The target is 6,7-dimethyl-8-ribityllumazine synthase from the Terrabacteria group.

Target sequence: MRQIQGVIDGRGLKVCLVASRFNETIVKQLVEGASRGFRQHGVSDEDTELIWVPGAFEIATAVSARLERGGVNALVALGAVIRGETPHFEYVAQGVASGLAELGVRHQVAIGFGVLTVNTVEQAAERAGGKLGNKGLEAACAALELASVLRSIREGSCEALTEPGRGMAIFDRPRNSR

Starting minibinder sequence: SKEEEIKILFELARLFNESGEIFGKILKSMKSEKERKEFKAKEDEFFKAFAEGHMAFRRYVFFDNN

This is the structural model for those sequences.
């Protein structure tokens, strides 16, 4: 089976973090993690942009506006949606996830999902640099890897045009059918 | 205009969050467990409808308006 796999490599990429101020103490830790993930993988601070929005529901709106301007290779959404006595946190989480998924498909762009949906502040802290790691860091690395996968898909088409005969796996799919 | 529609989306998101805080305070002030459960059911209906309307308008602004 031939495979396309990405790499976590941010060299030469321009990236954007979109972060919600709601539960700001937690989200700042997610921003630190995402920023660190980008730096560790070659994204310069000059090529990293951070946008703050009031709440998690506004993240998709800001991402949409930022993508229309262009000039970004990957984005990461960062937020913390913590269950309270009201059930509305589920609809906030759903709204963020659906909006980002639709934008990622429409723009064919890597959008890392670093929005926590948890039941307690303690659970959020555990995933924002605590004992369970940092979801912001993970989302940043996932965004870089996906950006690499998307680039490989596009370049594989170009490479097939430049090489006589078979060269790339994406034009030859060795499944049991043709 | 598109700028005005985006402003409305941000305002809707703000109102959604503020309503959640207000309803949370109302729930905490209620003494009857039966009344609290009944209010939570109505609150869920309200926020579901609000979120669905917000996402429908967001989709219009982002995708169908183009």
């Amino acid at each position: 089976m031939r495979q396309i796999q990405g790499v976590i490599d941010g060299r030469g990429l321009k990236v954007c973090l979109v972060a919600s101020r709601f539960n700001e103490t937690i989200v700042k830790q997610l921003v630190e993690g995402a920023s660190r993930g980008f730096r560790q993988h070659g994204v310069s601070d000059e090529d990293t942009e951070l946008i703050w929005v009031p709440g998690a529901f506004e993240i998709a709106t800001a991402v949409s506006a930022r993508l229309e301007r262009g000039g970004v290779n990957a984005l990461v959404a960062l937020g913390a949606v913590i269950r309270g006595e009201t059930p509305h946190f589920e609809y906030v989480a759903q709204g963020v996830a659906s909006g980002l998924a639709e934008l990622g498909v429409r723009h064919q762009v890597a959008i890392g999902f670093g929005v926590l949906t948890v039941n307690t502040v303690e659970q959020a802290a555990e995933r924002a640099g605590g004992k369970l790691g940092n979801k912001g860091l993970e989302a940043a690395c996932a965004a870089l890897e996906l950006a690499s996968v998307l680039r490989s898909i596009r370049e594989g088409s170009c490479e097939a045009l430049t090489e006589p005969g078979r060269g790339m796996a994406i034009f030859d799919r060795p499944r049991n059918s043709r | 205009s598109k700028e005005e529609e985006i402003k409305i989306l941000f305002e809707l998101a703000r109102l959604f969050n503020e309503s959640g805080e207000i309803f949370g305070k109302i729930l905490k002030s209620m003494k009857s467990e039966k009344e609290r459960k009944e209010f939570k059911a109505k609150e869920d209906e309200f926020f579901k409808a609000f979120a669905e309307g917000h996402m429908a308008f967001r989709r219009y602004v982002f995708f169908d308006n183009n």

Every structure and outcome here is a computed view of the interface, and none is a laboratory measurement.

## Variant 1: G20L/E21K

The G20L/E21K variant, set against the starting design, is predicted to be a weaker binder of the target. Both swaps sit in the binder's first helix, one adding a bulky hydrophobic side chain and the other reversing a charge. Neither sequence settles into a reliable pose on the target, so contacts cannot explain the difference. The starting design remains the parent, the best design so far and the base for the next variant.

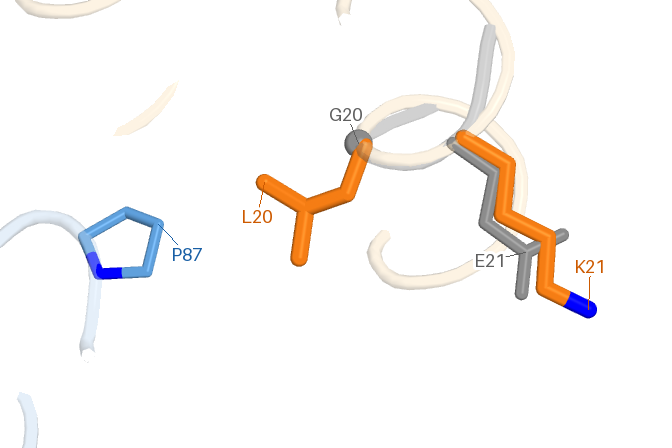
G20L/E21K near target P87, with the old binder laid onto the new pose, old side chains in gray, new ones in orange and target residues in blue. Dashes in these pictures mark polar contacts in a single prediction; the text goes by what most predictions agree on, which may be fewer bonds.

## Variant 2: A13S/A51H

With the parent as the baseline, A13S/A51H raises predicted affinity for the target. The binder now has a well-defined pose. Its S13, in the first helix, rests against target E58, while its H51, in the second, lies against target F57 and Y91.

A small hydroxyl suits a carboxylate neighbor, and a histidine ring offers a flat face to aromatic side chains. Either swap could be what settles the pose, and both are carried forward.

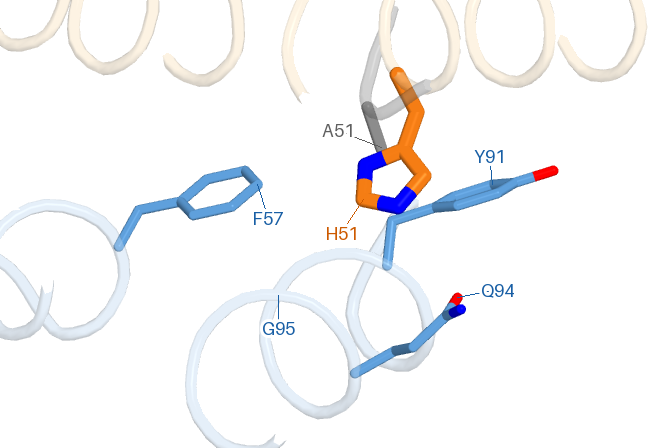
A51H with target F57, Y91, Q94 and G95.

## Variant 3: F16Y/K48S

Introducing F16Y/K48S into the binder sharply lowers its predicted affinity, and the pose becomes uncertain. In the parent, first-helix F16 nestles among target F57, H88, Y91 and V92, whereas second-helix K48 only grazes target Y91.

F16Y is the likelier cause, since a hydroxyl is costly to bury in a largely nonpolar site unless it finds a partner. A contribution from shortening K48 cannot be excluded. The parent stays.

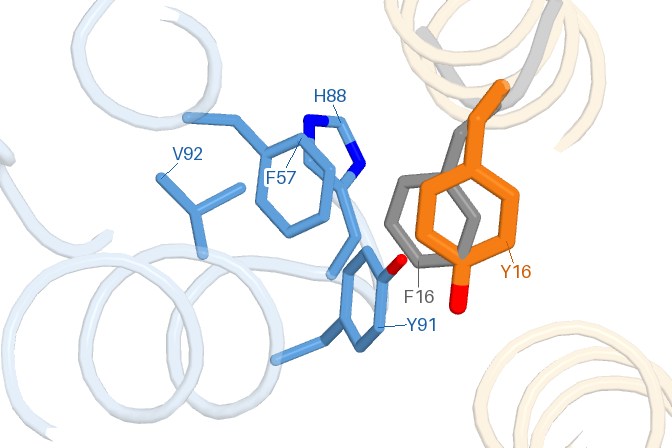
F16Y with target F57, H88, Y91 and V92.

## Variant 4: H51Y/R58L

Honestly, the H51Y/R58L mutant looks like a large step backward in predicted binding. Both positions are on the second helix. The parent's H51 sits against target F57 and Y91, and its R58 hydrogen-bonds to target S98 and the backbone of G95.

The variant has no dependable pose. Leucine cannot make arginine's hydrogen bonds, and tyrosine may be too long for the histidine's place, but the two effects cannot be separated. Neither swap is kept.

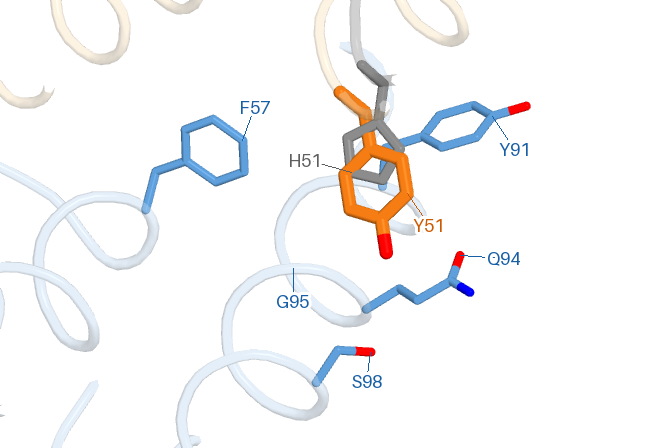
H51Y with target F57, Y91, Q94, G95 and S98.

## Variant 5: G20A/E43V

Basically, G20A/E43V pushes predicted binding strongly upward. Binder G20 only brushes target P87 and H88, while A20 sits properly against H88. On the second helix, E43 lies against target P87, and its replacement V43 rests on target T86.

Alanine fills a little space and favors a helix more than glycine does. Valine offers the target's loop a compact nonpolar surface and removes a negative charge from the neighborhood of target E85. Both are plausible contributions.

Elsewhere, binder S13 gains a hydrogen bond to target E58, and binder L27 and K28 reach E85. Binder I6 and L9 slip away from target T61, and binder F10 from target A62. This variant becomes the parent.

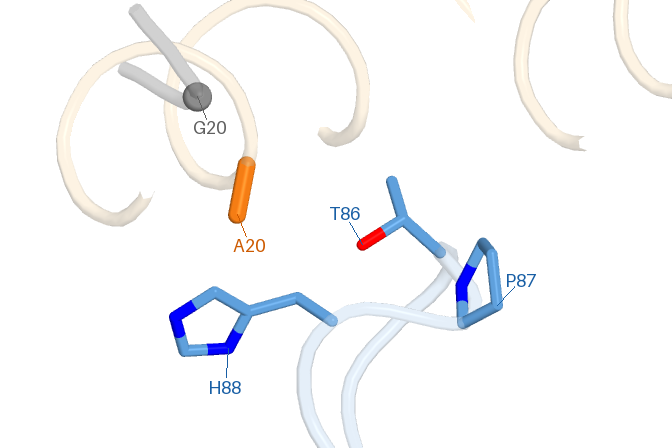
G20A with target T86, P87 and H88.

## Variant 6: G53F

Predicted outcome for G53F: a loss of affinity. Position 53, in the binder's second helix, has no consistent contact with the target as either glycine or phenylalanine, so the interface does not explain the result. The large ring might disturb the binder's own packing. G53 stays.

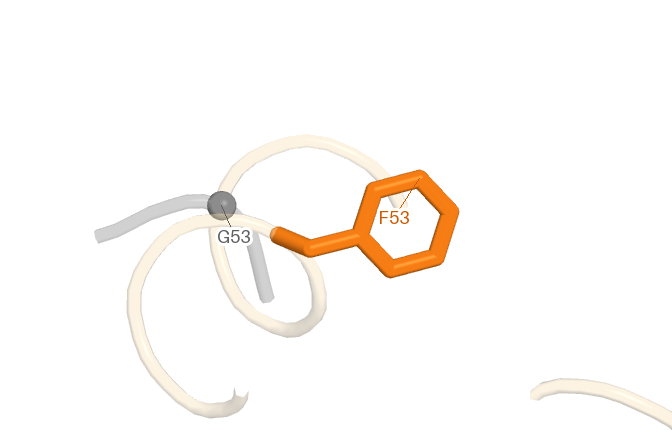
G53F, with no target residue close enough to be drawn.

## Variant 7: K40L

The K40L variant, set against the parent, is predicted to be a stronger binder of the target. Second-helix K40 makes only glancing contact with target E85, whereas L40 leans on target T86. A nonpolar contact with the threonine seems more useful here than a lysine that forms no salt bridge.

Binder D44 also gains a hydrogen bond to target Y91, and binder F62 picks up target A60 and L103. In exchange, binder F16 loses target V92 and binder L27 loses target E85. The gain belongs to this single swap, though it may act partly through these shifts. L40 is carried forward.

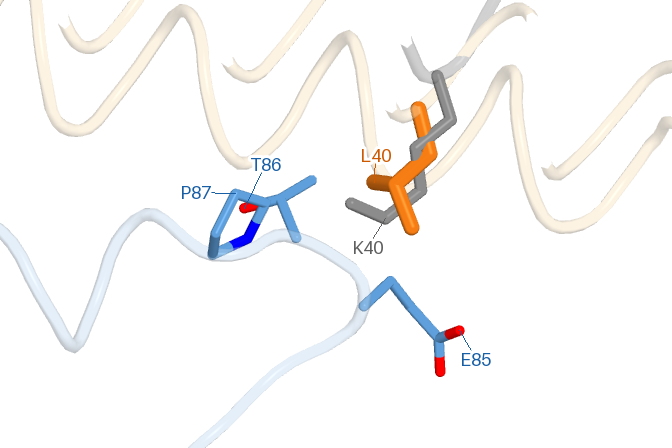
K40L with target E85, T86 and P87.

## Variant 8: F10D/V43Q

With the parent as the baseline, F10D/V43Q greatly lowers predicted affinity. The parent's first-helix F10 covers target E58 and T61, and its V43 meets target T86. The variant no longer docks in a well-defined way.

Aspartate removes the ring and would put a negative charge near E58, while glutamine trades a compact nonpolar contact for a flexible polar side chain. Either could do the damage, and both are dropped.

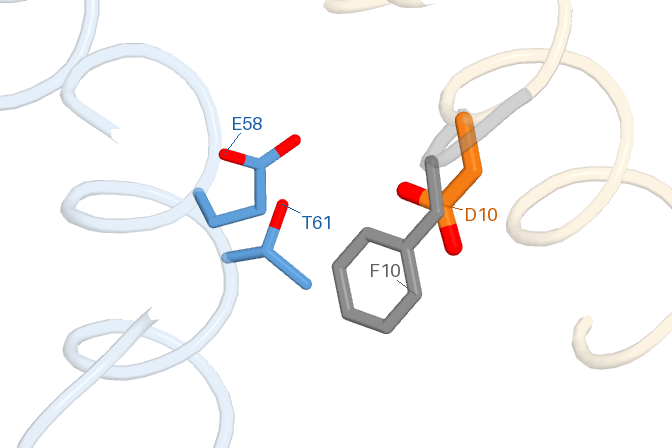
F10D with target E58 and T61.

## Variant 9: L9Q

Introducing L9Q into the binder lowers its predicted affinity by a wide margin. First-helix L9 scarcely reaches target T61, and Q9 actually makes fuller contact with it. Far along the chain, binder F63 loses target L103.

The local contacts do not account for so large a drop. Leucine may help hold the binder's helices together, in which case a polar replacement could loosen the whole binding face. L9 stays.

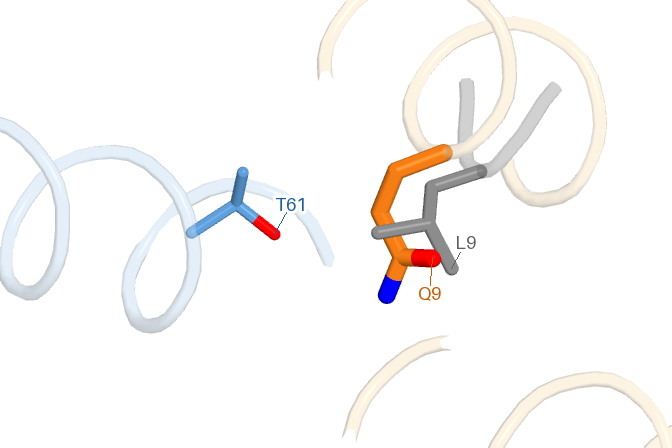
L9Q with target T61.

## Variant 10: F62E/F63L

Honestly, the F62E/F63L mutant looks like a major setback for predicted binding. At the end of the parent's second helix, F62 covers target A60, T61, S64 and L103, and F63 covers target E102, L103 and R106.

E62 gives up that packing and brings its negative charge close to target E102, although it makes a backbone hydrogen bond to R106. L63 retains only a faint touch on R106. Together the swaps uncover the patch around L103, which suggests that it favors broad hydrophobic side chains. Both phenylalanines stay.

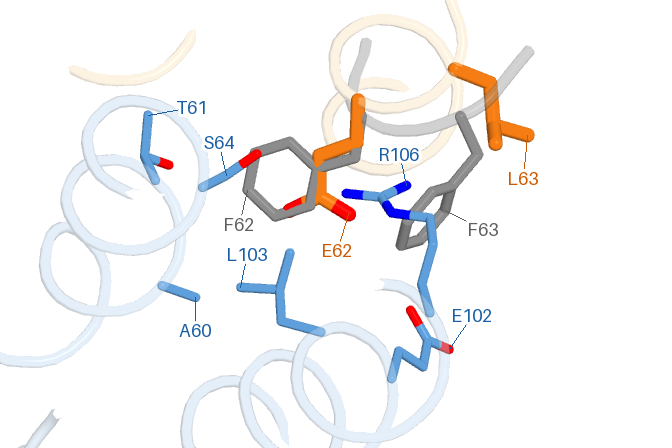
F62E/F63L with target A60, T61, S64, E102, L103 and R106.

## Variant 11: F63Y

Basically, F63Y pushes predicted binding downward. Y63 keeps the contact with target R106 and hydrogen-bonds to target E102, but it no longer lies against target L103. Binder F62 loses L103 as well, while binder F16 regains target V92.

An exposed hydrogen bond competes with water, and this one apparently does not repay the lost hydrophobic contact. The single swap shows a predicted preference for phenylalanine at 63, and the parent is kept.

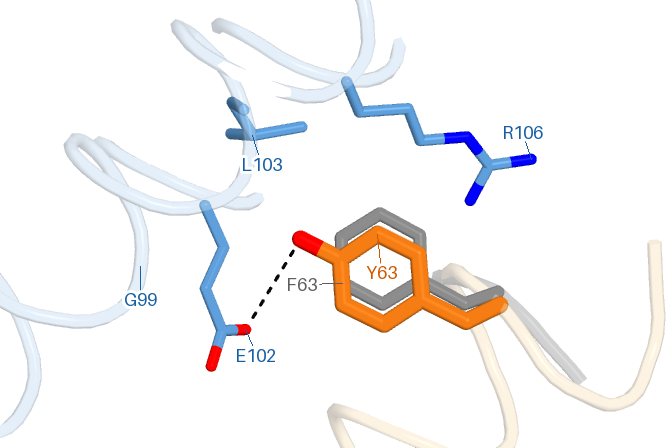
F63Y with target G99, E102, L103 and R106.

## Variant 12: F47Y/H51N

Predicted outcome for F47Y/H51N: reduced affinity. Second-helix F47 touches target T86, P87, H88 and Y91, and Y47 keeps all but T86. The parent's H51 lies against Y91 and hydrogen-bonds to target Q94, whereas the shorter N51 keeps only Y91.

On the first helix, binder S13 still touches target E58 but loses its hydrogen bond, F16 trades target Y91 for V92, and K28 leaves target E85. Binder L9 returns to target T61. The lost hydrogen bonds, or an extra hydroxyl against the loop, could explain the decline. Neither swap is kept.

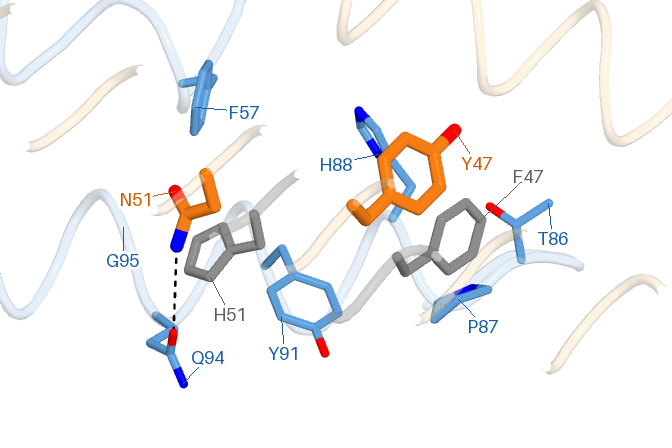
F47Y/H51N with target F57, T86, P87, H88, Y91, Q94 and G95.

## Variant 13: F10L/M55L

The F10L/M55L variant, set against the parent, is expected to bind the target more weakly. L10 keeps target E58 but lacks the phenylalanine's contact with T61. On the second helix, M55 lies against target F57, while L55 leaves that ring and only skims target G95 and S98. Binder F16 gains target V92.

Both swaps preserve hydrophobic character, so shape probably matters: leucine has neither the flat face of phenylalanine nor the flexible reach of methionine. The parent is unchanged.

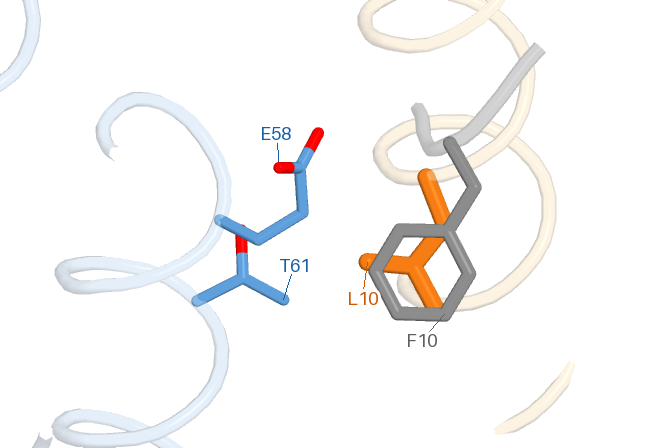
F10L with target E58 and T61.

## Variant 14: H51A/R58F

With the parent as the baseline, H51A/R58F cuts predicted affinity steeply. A51 still touches target Y91 but cannot hydrogen-bond to Q94. F58 gives up the arginine's bonds to target G95 and S98 and lies instead against A60, T61, S64 and L103, the patch that binder F62 covers in the parent.

Binder F62 now reaches target E68, and binder S13 and F16 gain packing on target E58 and V92, respectively. However, F16 loses target Y91, binder F47 loses P87, and binder M55 loses F57. New hydrophobic contact seems a poor substitute for the polar anchors, though positions 51 and 58 again change together, as in variant 4. Both swaps are dropped.

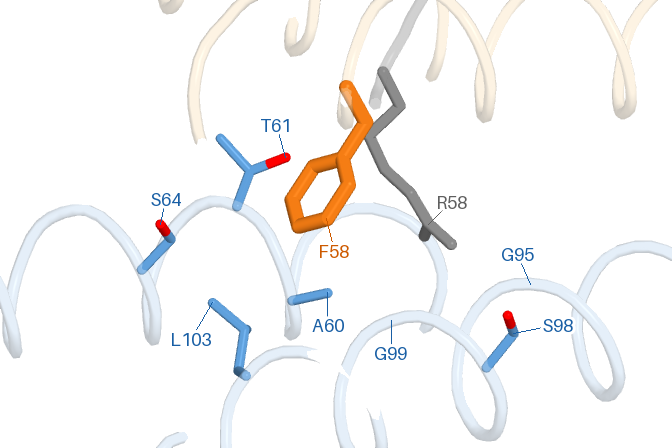
R58F with target A60, T61, S64, G95, S98, G99 and L103.

## Variant 15: N17Q/M55L

Introducing N17Q/M55L into the binder greatly weakens its predicted affinity. First-helix N17 hydrogen-bonds to target H88, while the longer Q17 loses that bond and rests against target F22. This time L55 keeps the methionine's contact with target F57. Binder F16 gains target V92, and binder F63 loses target L103.

M55L also appears in variant 13, where the drop is smaller. That points toward N17Q and an amide that needs the right reach, although neither swap is tested alone. The parent stays.

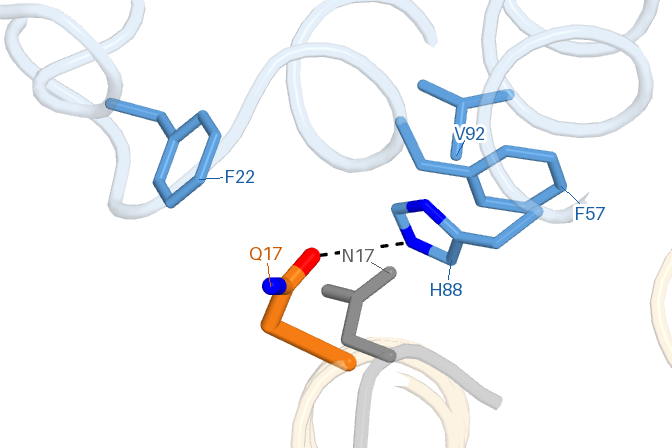
N17Q with target F22, F57, H88 and V92.

## Variant 16: F10Y/F47L

Honestly, the F10Y/F47L mutant looks like an improvement in predicted binding. Y10 keeps target E58 and trades T61 for P54. L47 holds on to target P87, H88 and Y91 but lets go of T86. Binder F62 loses target A60 and L103.

Tyrosine preserves the ring that aspartate and leucine lack at position 10, and aromatic rings pack well against proline. At 47, both leucine and the earlier tyrosine lose T86, with opposite outcomes, so that contact seems not to be decisive. The contacts do not clearly explain the gain or assign it to either swap. Both are kept.

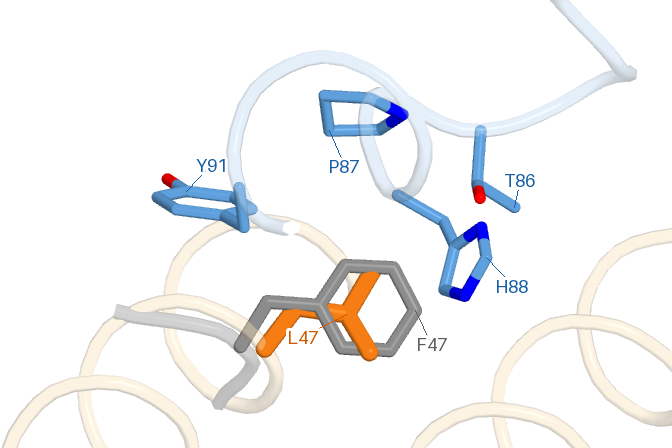
F47L with target T86, P87, H88 and Y91.

## What the predictions favor

Variant 16 is the best design overall, with a confidently modelled interface and far better predicted binding than the start. It carries F10Y/A13S/G20A/K40L/E43V/F47L/A51H.

Final sequence: SKEEEIKILYELSRLFNESAEIFGKILKSMKSEKERKEFLAKVDEFLKAFHEGHMAFRRYVFFDNN

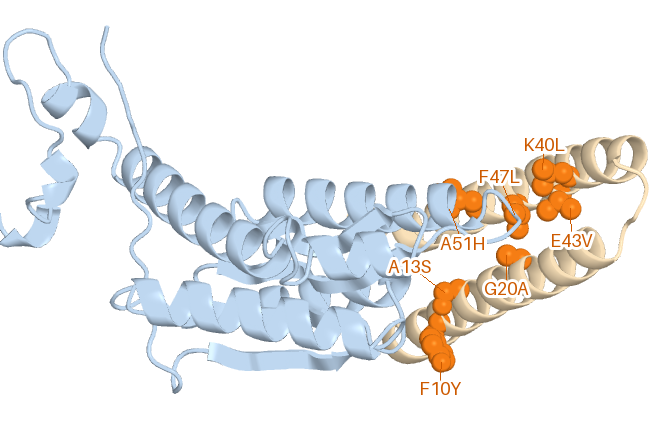
The whole final complex, with the target in pale blue, the binder in pale orange and side chains that differ from the start as orange spheres.

Around target F57, H88 and Y91, the predictions favor close packing from binder F16, L47, H51 and M55, with a small alanine at 20. Toward the target's E85–P87 loop they favor nonpolar side chains at binder 40 and 43, although L40 is not among the final modelled contacts. Near target P54 and E58 they favor an aromatic ring at binder 10. At the end of the second helix, they favor F62 against target T61 and S64, and F63 against target L103.

The favored design also has polar side chains matched to their partners: binder S13 to target E58, N17 to H88, D44 to Y91, H51 to Q94, and R58 to G95 and S98. Salt bridges join binder R36 to target E85, R59 to E102, and D64 to R106, though no variant tests them.

The predictions disfavor glutamine at binder 9, phenylalanine at 53 and tyrosine at 63, each tested alone. With less certainty, since the swaps come in pairs, they disfavor acidic residues facing target E58 or E102, a hydroxyl on binder F16, a longer amide at 17, leucine at 55, and replacing H51 or R58.